Binder variants against a trafficking protein particle complex subunit

The target is a trafficking protein particle complex subunit from Nematocida.

Target sequence: MIHGVLIVNSCGGLIYDEIIPSAFSGDLNIDRVIAMASTIYTAMEILSSHGITQRAGKYTKMYLRYEKASLTAMKTQTDMIFVIIHDTADTAASILKYVENAHVSFVNSILHNPEYYVDDRISIKFLHLENARRN

Starting minibinder sequence: DNYELTVDGKTYSYPKSFLGEGEPEDEIVESEDGKKVGVEVPKSEDDDYYRLYIVIIDKETKEVTAIELIVDKDTLEVTPKKLN

Predicted structure:
């Protein structure tokens, strides 16, 4: 189950977060997740500079496992990073599919918005994680 | 005192201190040219910082590169620190 989505721009700035606070417990809390987005950006740059990359579809992937939750980061070809907070039991294929759908939603809802400036903070919740989980 | 990892029947080692108080992940990532192996560990915190550890090993020279990423909890700035 998806517990949250963060988006990091090509400069390492956190531009989007949608997090379900009630889904977080144990060794992975909200403050740590937000801080890990900046760490993931730097870690992926360091690993890439040494030629160490994992691929998932058209994305570069990094995976961090905690006790019952995990973070999967997917970097786009434009160097934007989607960080997915999910159950450790979720399959890699399901997370890749979710990122593909979230990426399409980002393009349609944000990049096609004439009022959006590149790399600006996104204040509008466009993935609607809370509504989807109710249904 | 060292951790060991085995890739394609070869064993590599690095000091345990390079992961702080953490343990290596089971997943090991090789570079695209196959000459290097990477290990990353999400881990540890104190009152002011979060820390992540990255270890990279050159398969031919056995040279180890160890990096601690220090994240300020207030500013979210990340400072890389080479451990060796």
């Amino acid at each position: 189950m998806i517990h949250g989505v963060l988006i990091v721009n090509s400069c390492g700035g956190l531009i989007y977060d949608e997090i379900i606070p009630s889904a977080f417990s144990g060794d992975l809390n909200i403050d740590r997740v937000i801080a890990m987005a900046s760490t993931i950006y730097t870690a992926m740059e360091i690993l890439s500079s040494h030629g160490i990359t994992q691929r998932a579809g058209k994305y570069t992937k990094m995976y961090l496992r905690y006790e019952k939750a995990s973070l999967t980061a997917m970097k786009t070809q434009t160097d934007m990073i989607f960080v997915i907070i999910h159950d450790t039991a979720d399959t890699a294929a399901s997370i890749l599919k979710y990122v593909e759908n979230a990426h399409v939603s980002f393009v349609n809802s944000i990049l096609h918005n004439p009022e959006y400036y590149v790399d600006d903070r996104i204040s509008i919740k466009f993935l609607h994680l809370e509504n989807a989980r109710r249904n | 005192d060292n951790y060991e990892l085995t890739v394609d029947g070869k064993t590599y080692s690095y000091p345990k201190s390079f992961l702080g108080e953490g343990e290596p992940e089971d997943e090991i990532v090789e570079s695209e040219d196959g000459k290097k192996v990477g290990v990353e560990v999400p881990k540890s915190e104190d009152d002011d910082y979060y820390r992540l550890y990255i270890v990279i090993i050159d398969k031919e020279t056995k040279e180890v590169t160890a990096i601690e990423l220090i994240v300020d909890k207030d500013t979210l700035e990340v400072t890389p620190k080479k451990l060796n």

All structures and binding outcomes here are computed predictions, with no experimental measurement behind them.

Trial 1. Computationally, the binder carrying L69A binds far less favorably than the parent sequence, here the starting design. L69, on binder strand 5, packs against target helix residues T39, T42 and A43. The variant has no reliable placement on the target, probably because alanine is too short to cover that patch.

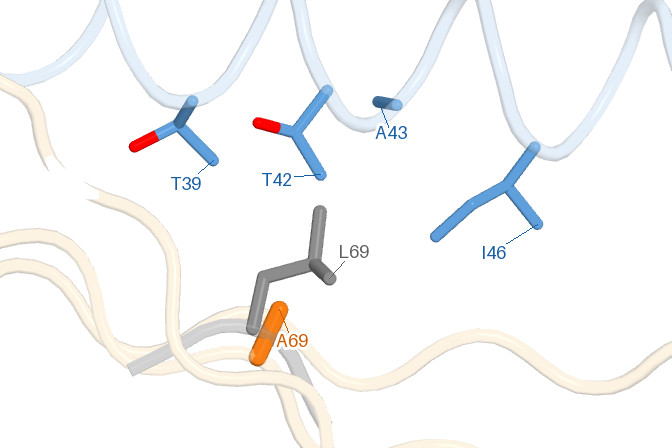
L69A on the parent's pose, with the old side chain gray, the new one orange, and target T39, T42, A43 and I46 blue. Here and below, any dashes link polar atoms that lie close in one sampled model; the text follows the consensus of the predictions, so the two can differ.

Trial 2. With E27A, the binder is predicted to grip the target worse than the parent sequence does. This loop glutamate only grazes target Q54 and Y63, and the alanine variant cannot be placed with confidence. Such faint contacts do not readily explain the loss.

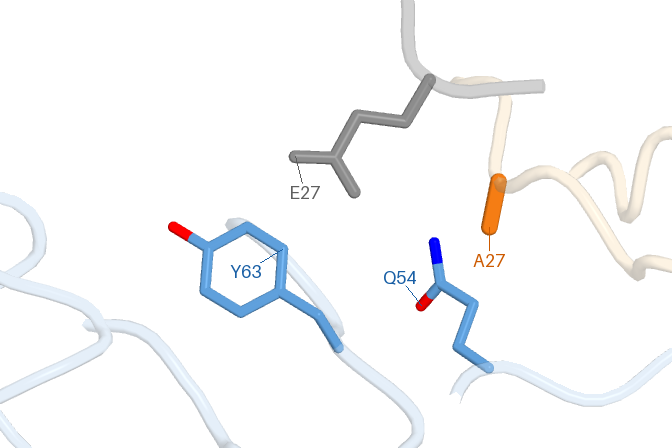
E27A on the parent's pose, beside target Q54 and Y63.

Trial 3. Relative to the parent sequence, Y50R greatly weakens the modelled association. The loop tyrosine lies against target R32 and A35, while the variant's binding geometry is uncertain. Losing the ring's packing surface and bringing a positive charge near target R32 may both contribute.

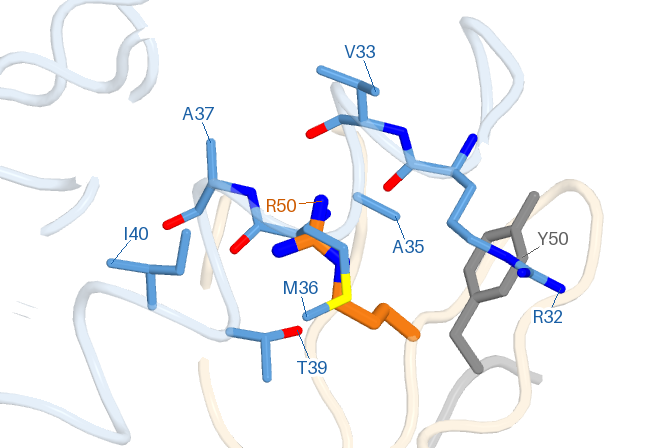
Y50R on the parent's pose, with target residues including R32, A35, M36 and T39.

Trial 4. The binder carrying V29S is computed to bind less favorably than the parent sequence. Binder V29 sits in a loop and packs against target I52 and Q54. No dependable pose emerges with serine, whose small polar side chain is presumably a poor partner for the isoleucine.

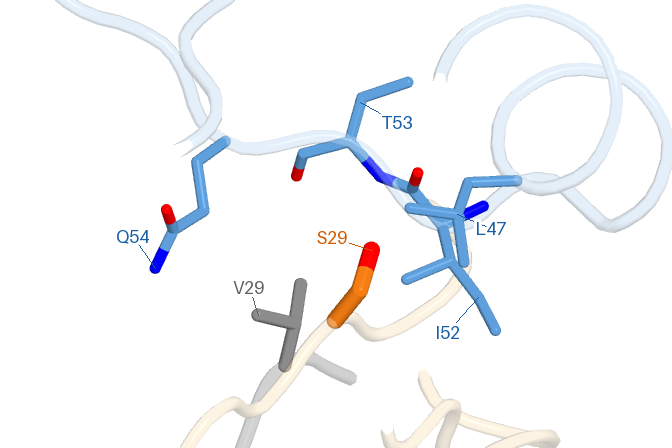
V29S on the parent's pose, near target L47, I52, T53 and Q54.

Trial 5. With E45D, the predicted grip is worse than that of the parent sequence. Binder E45 reaches from a loop to form a salt bridge with target R32. Aspartate keeps the charge on a shorter side chain, but the variant's pose is too uncertain to show whether reach is the problem.

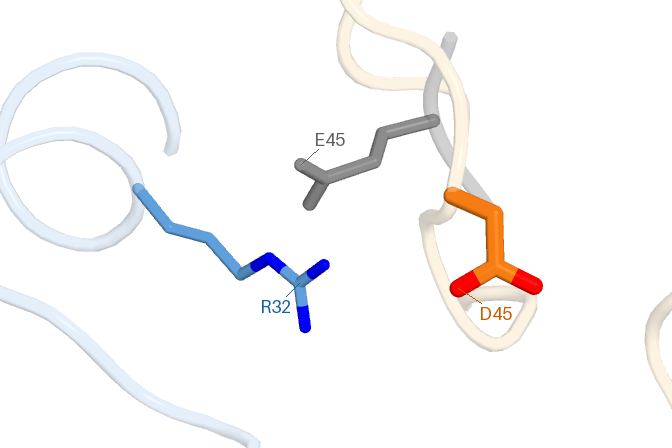
E45D on the parent's pose, beside target R32.

Trial 6. Relative to the parent sequence, I56Y sharply weakens the predicted association. I56, on binder strand 4, rests against target H50 and I52, where a helix gives way to a loop. The variant finds no convincing placement, suggesting that tyrosine is too bulky here.

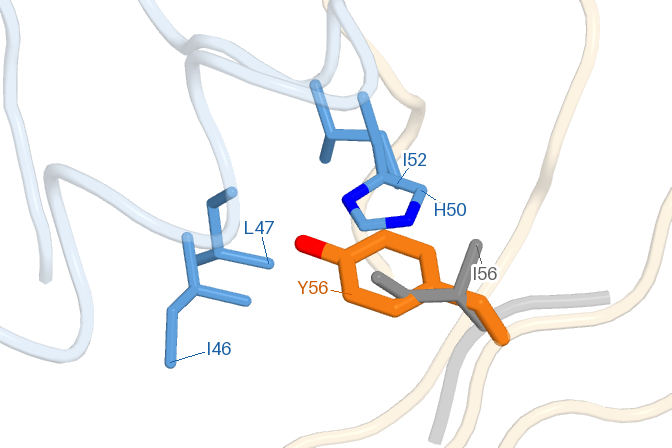
I56Y on the parent's pose, among target I46, L47, H50 and I52.

Trial 7. Computationally, the binder carrying L69M binds less favorably than the parent sequence, though the drop is smaller than with alanine. Leucine covers target T39, T42 and A43, while methionine's contacts cannot be reliably assigned. Its flexible chain may restore hydrophobic bulk without matching leucine's branched shape.

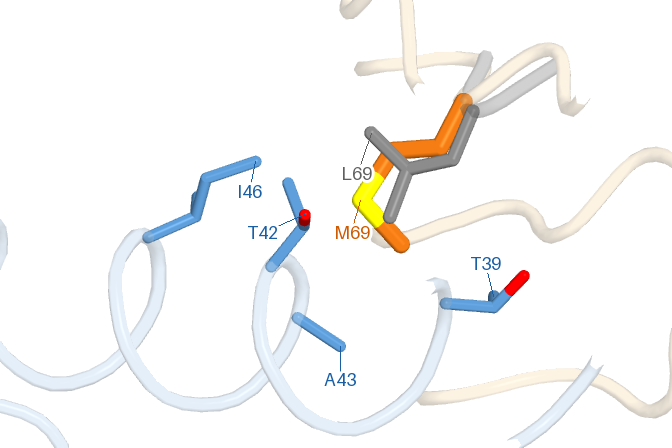
L69M beside target T39, T42, A43 and I46.

Trial 8. With I54Y, the binder is expected to grip far worse than the parent sequence. I54, on binder strand 4, meets target helix residues A43 and I46. The variant has no trustworthy pose, plausibly because a large ring with a polar tip crowds this nonpolar contact.

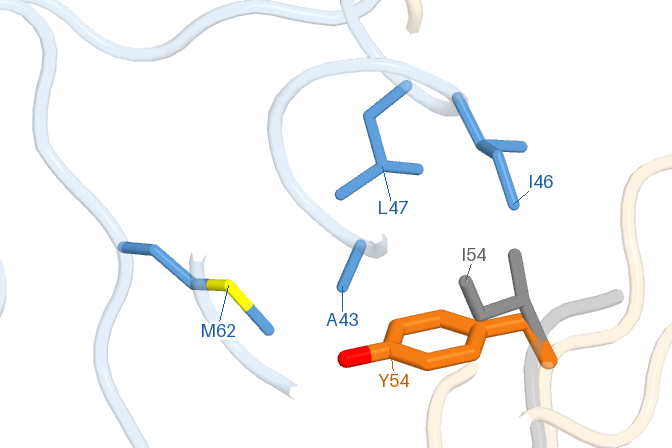
I54Y on the parent's pose, with target A43, I46, L47 and M62.

Trial 9. Relative to the parent sequence, V71N greatly strengthens the predicted association. On binder strand 5, valine packs against target A35 and T39, and asparagine keeps the A35 packing. Elsewhere, binder E40 gains contact with target L64 and binder Y49 with target M36 and Y66, while binder S31 loses target I52. An amide may suit the nearby hydroxyls of target S38 and T39 better than valine does. V71N is carried forward into the parent sequence.

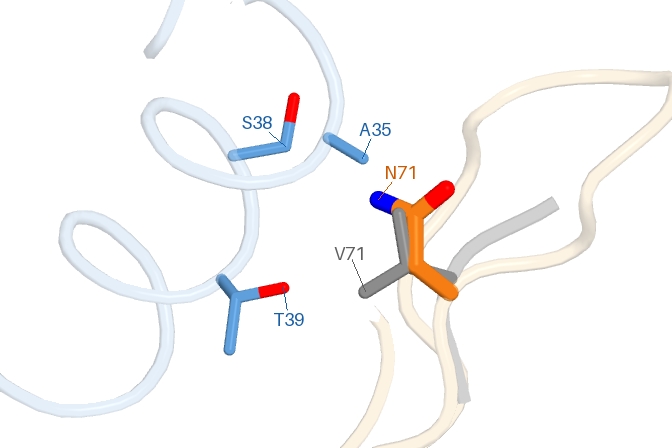
V71N beside target A35, S38 and T39.

Trial 10. Computationally, the binder carrying E40W binds far more favorably than the parent sequence. On binder strand 3, glutamate puts a charge against hydrophobic target residues L47, M62 and L64. Tryptophan packs against target L47 and M62 and hydrogen bonds to the backbone of target Y63, probably a much better chemical match. Binder S31 regains target I52, while binder Y49 loses target M36 and Y66 and binder I54 loses target I46. In this model, binder N71 hydrogen bonds to target S38, T39 and the A35 backbone. E40W joins V71N in the parent sequence.

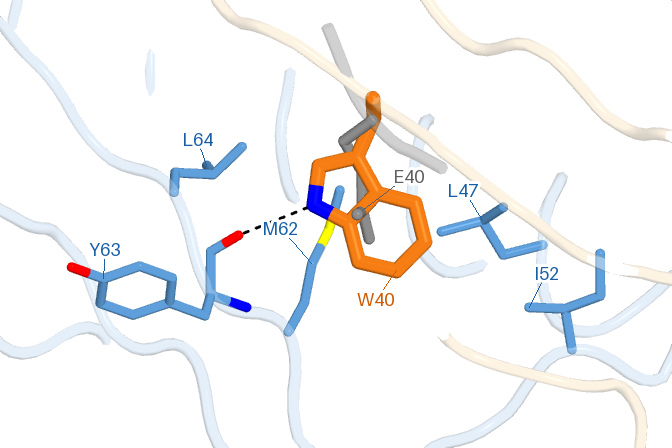
E40W among target L47, I52, M62, Y63 and L64.

Trial 11. With E32D, the modelled grip is about the same as that of the parent sequence, which stays unchanged. In this binder loop, either residue makes a backbone-to-backbone hydrogen bond with target G51 and a hydrogen bond to target T53. Neither bond appears to need the longer side chain.

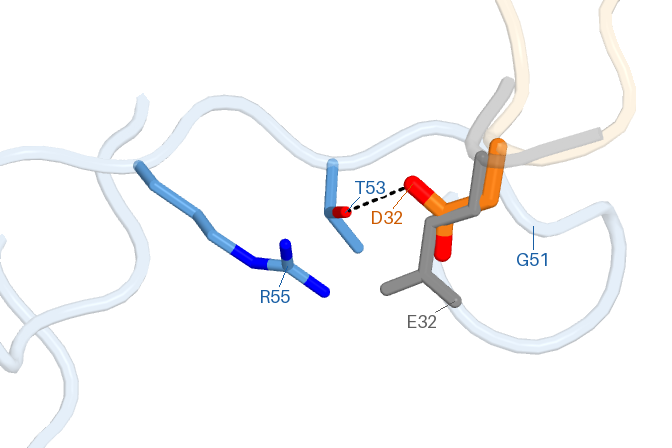
E32D beside target G51, T53 and R55.

Trial 12. Relative to the parent sequence, I56A greatly weakens the computed association. Isoleucine packs against target H50 and I52, whereas alanine only brushes the latter, and binder E32 loses its hydrogen bond to target T53. Together with I56Y, this suggests that the site needs a medium-sized hydrophobic side chain.

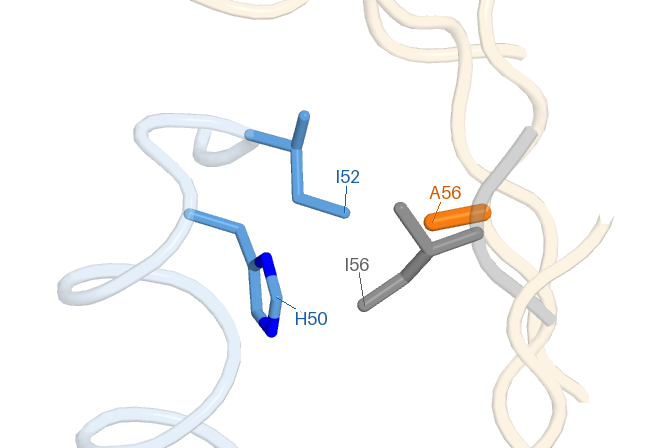
I56A beside target H50 and I52.

Trial 13. The binder carrying I67V is predicted to bind far less favorably than the parent sequence. On binder strand 5, isoleucine packs against target I46, which valine scarcely reaches. Binder V78 also loses target T42. New contacts from binder E25 to the target R65 backbone and from binder Y49 to target M36 and Y66 apparently cannot replace this helix packing.

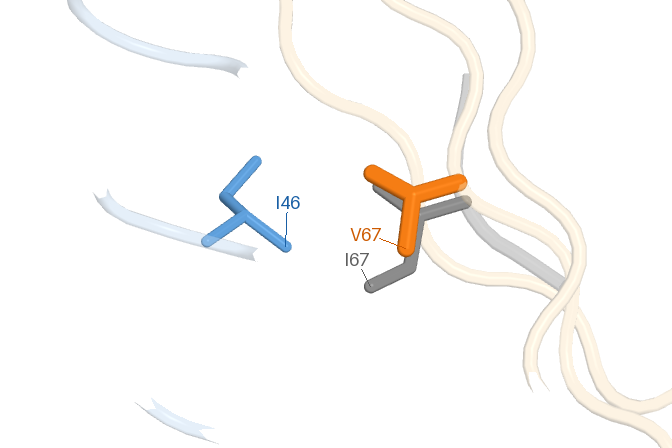
I67V beside target I46.

Trial 14. With G38A, the binder is predicted to grip about as well as the parent sequence. On binder strand 3, alanine turns glycine's glancing contact with target I52 into packing, but binder I56 loses that same partner, so the effects may cancel. Binder E25 gains a salt bridge to target R65 and binder L76 meets target A35, without evident benefit. The mutation is not kept.

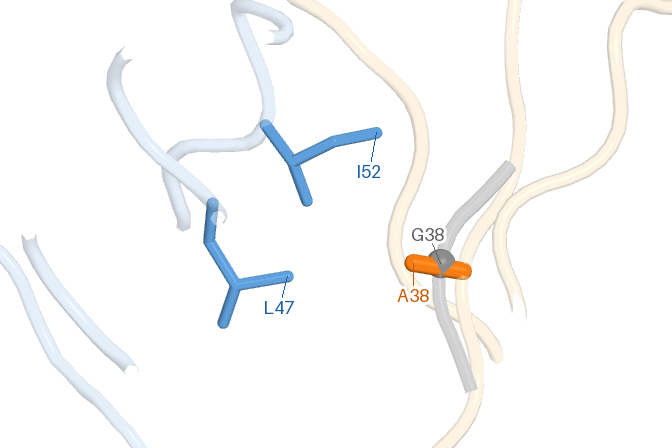
G38A beside target L47 and I52.

Trial 15. Relative to the parent sequence, S44E leaves the predicted association essentially unaltered and is not kept. The loop serine lightly touches target R32 and E67. Glutamate packs against target Y66 but sits near the like charge of target E67. Hydrogen bonds from binder E27 to target Q54 and from binder N71 to the target A35 backbone also disappear, so gains and costs may balance.

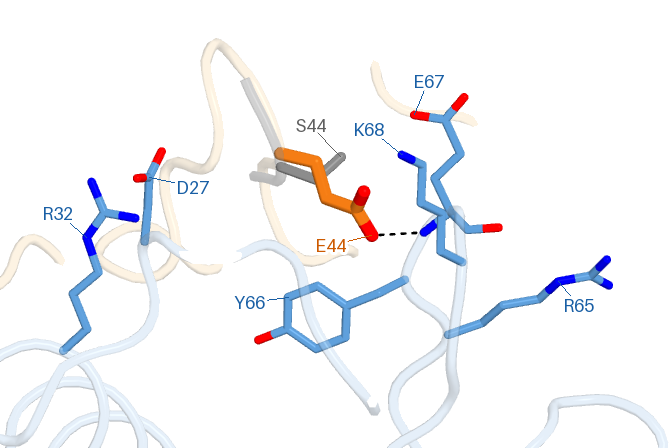
S44E with target residues including R32, Y66 and E67.

Trial 16. Computationally, the binder carrying E45V binds less favorably than the parent sequence. In this background, neither glutamate nor valine holds a steady target contact, so direct contacts do not explain the result. The effect may be indirect: binder Y50 trades target A35 for Y66, binder N71 loses its bond to the target A35 backbone, and binder V78 gains target T39.

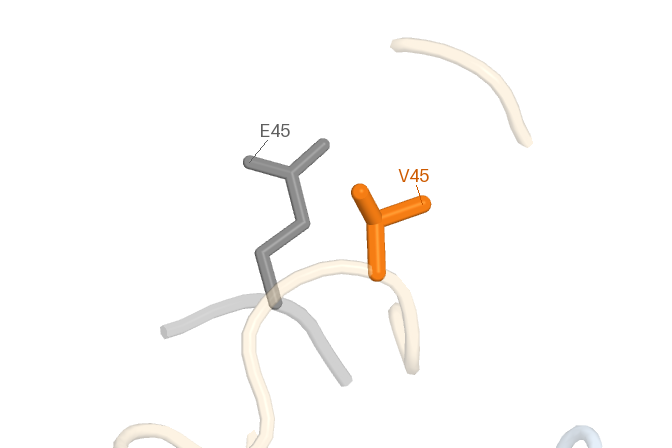
E45V, with no target residue close enough to be drawn.

Trial 17. With K43A, the expected grip is about the same as that of the parent sequence. The loop lysine only skims target Y66, which suggests that its side chain is dispensable. Alanine's backbone hydrogen bonds to target R32, and binder L76 gains contacts with target A35 and S38, while binder N71 stops packing against target A35. The mutation is not kept.

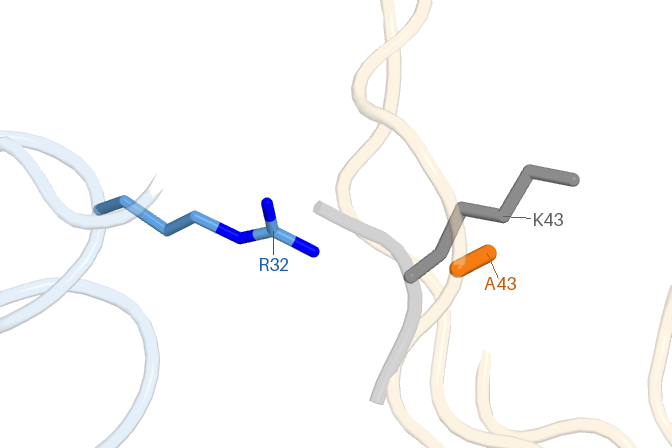
K43A beside target R32.

Trial 18. Relative to the parent sequence, S31V greatly weakens the modelled association. The loop serine fits against target G51 and I52. Valine keeps only the latter, and the binder shifts. Binder V37 gains target I52 and binder V39 gains target M62 and L64, but binder E25, E27 and V29 lose their respective contacts with target R65, Q54 and I52. A branched side chain may not fit where these loops meet.

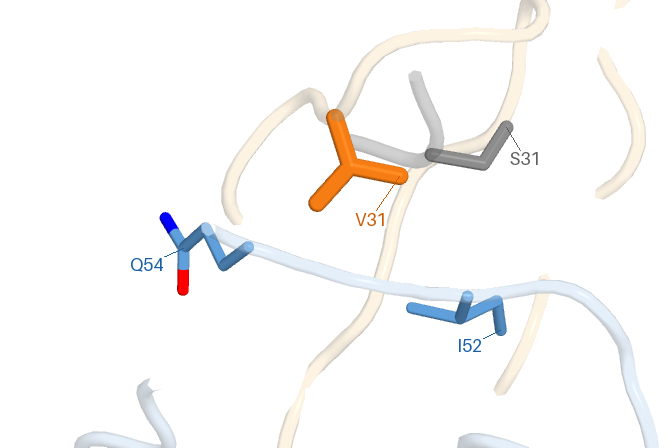
S31V near target I52 and Q54, with the parent laid onto the variant's pose.

The best design overall carries V71N and E40W. It has a confidently modelled interface and is predicted to bind far better than the starting design.

Final sequence: DNYELTVDGKTYSYPKSFLGEGEPEDEIVESEDGKKVGVWVPKSEDDDYYRLYIVIIDKETKEVTAIELINDKDTLEVTPKKLN

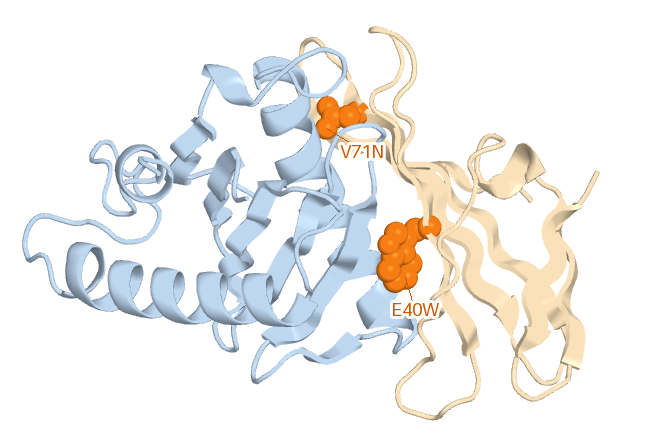
The whole final complex, with the target pale blue, the binder pale orange, and the V71N and E40W side chains as orange spheres.

The predictions favor a binder that lays closely fitted aliphatic side chains along the target helix around T39 to H50 and onto target I52. Binder I54, I56, I67 and L69 carry this surface, with further packing from the untested L52 and V78. Size appears critical: avoid tyrosine at 54 or 56, smaller residues at 56, 67 or 69, and methionine at 69.

Beside that core, the models favor tryptophan over glutamate at binder position 40, where it covers target L47 and M62 and bonds to the Y63 backbone. At binder position 71 they favor asparagine over valine, offering hydrogen bonds to target A35, S38 and T39.

In the binder's loops, the predictions favor hydrophobic V29 and small S31 against target I52, aromatic Y50 rather than arginine beside target R32, and glutamate at 27 and 45, although the contacts only partly explain those last preferences. Binder positions 32, 38, 43 and 44 tolerate the mutations tried, with no clear predicted gain.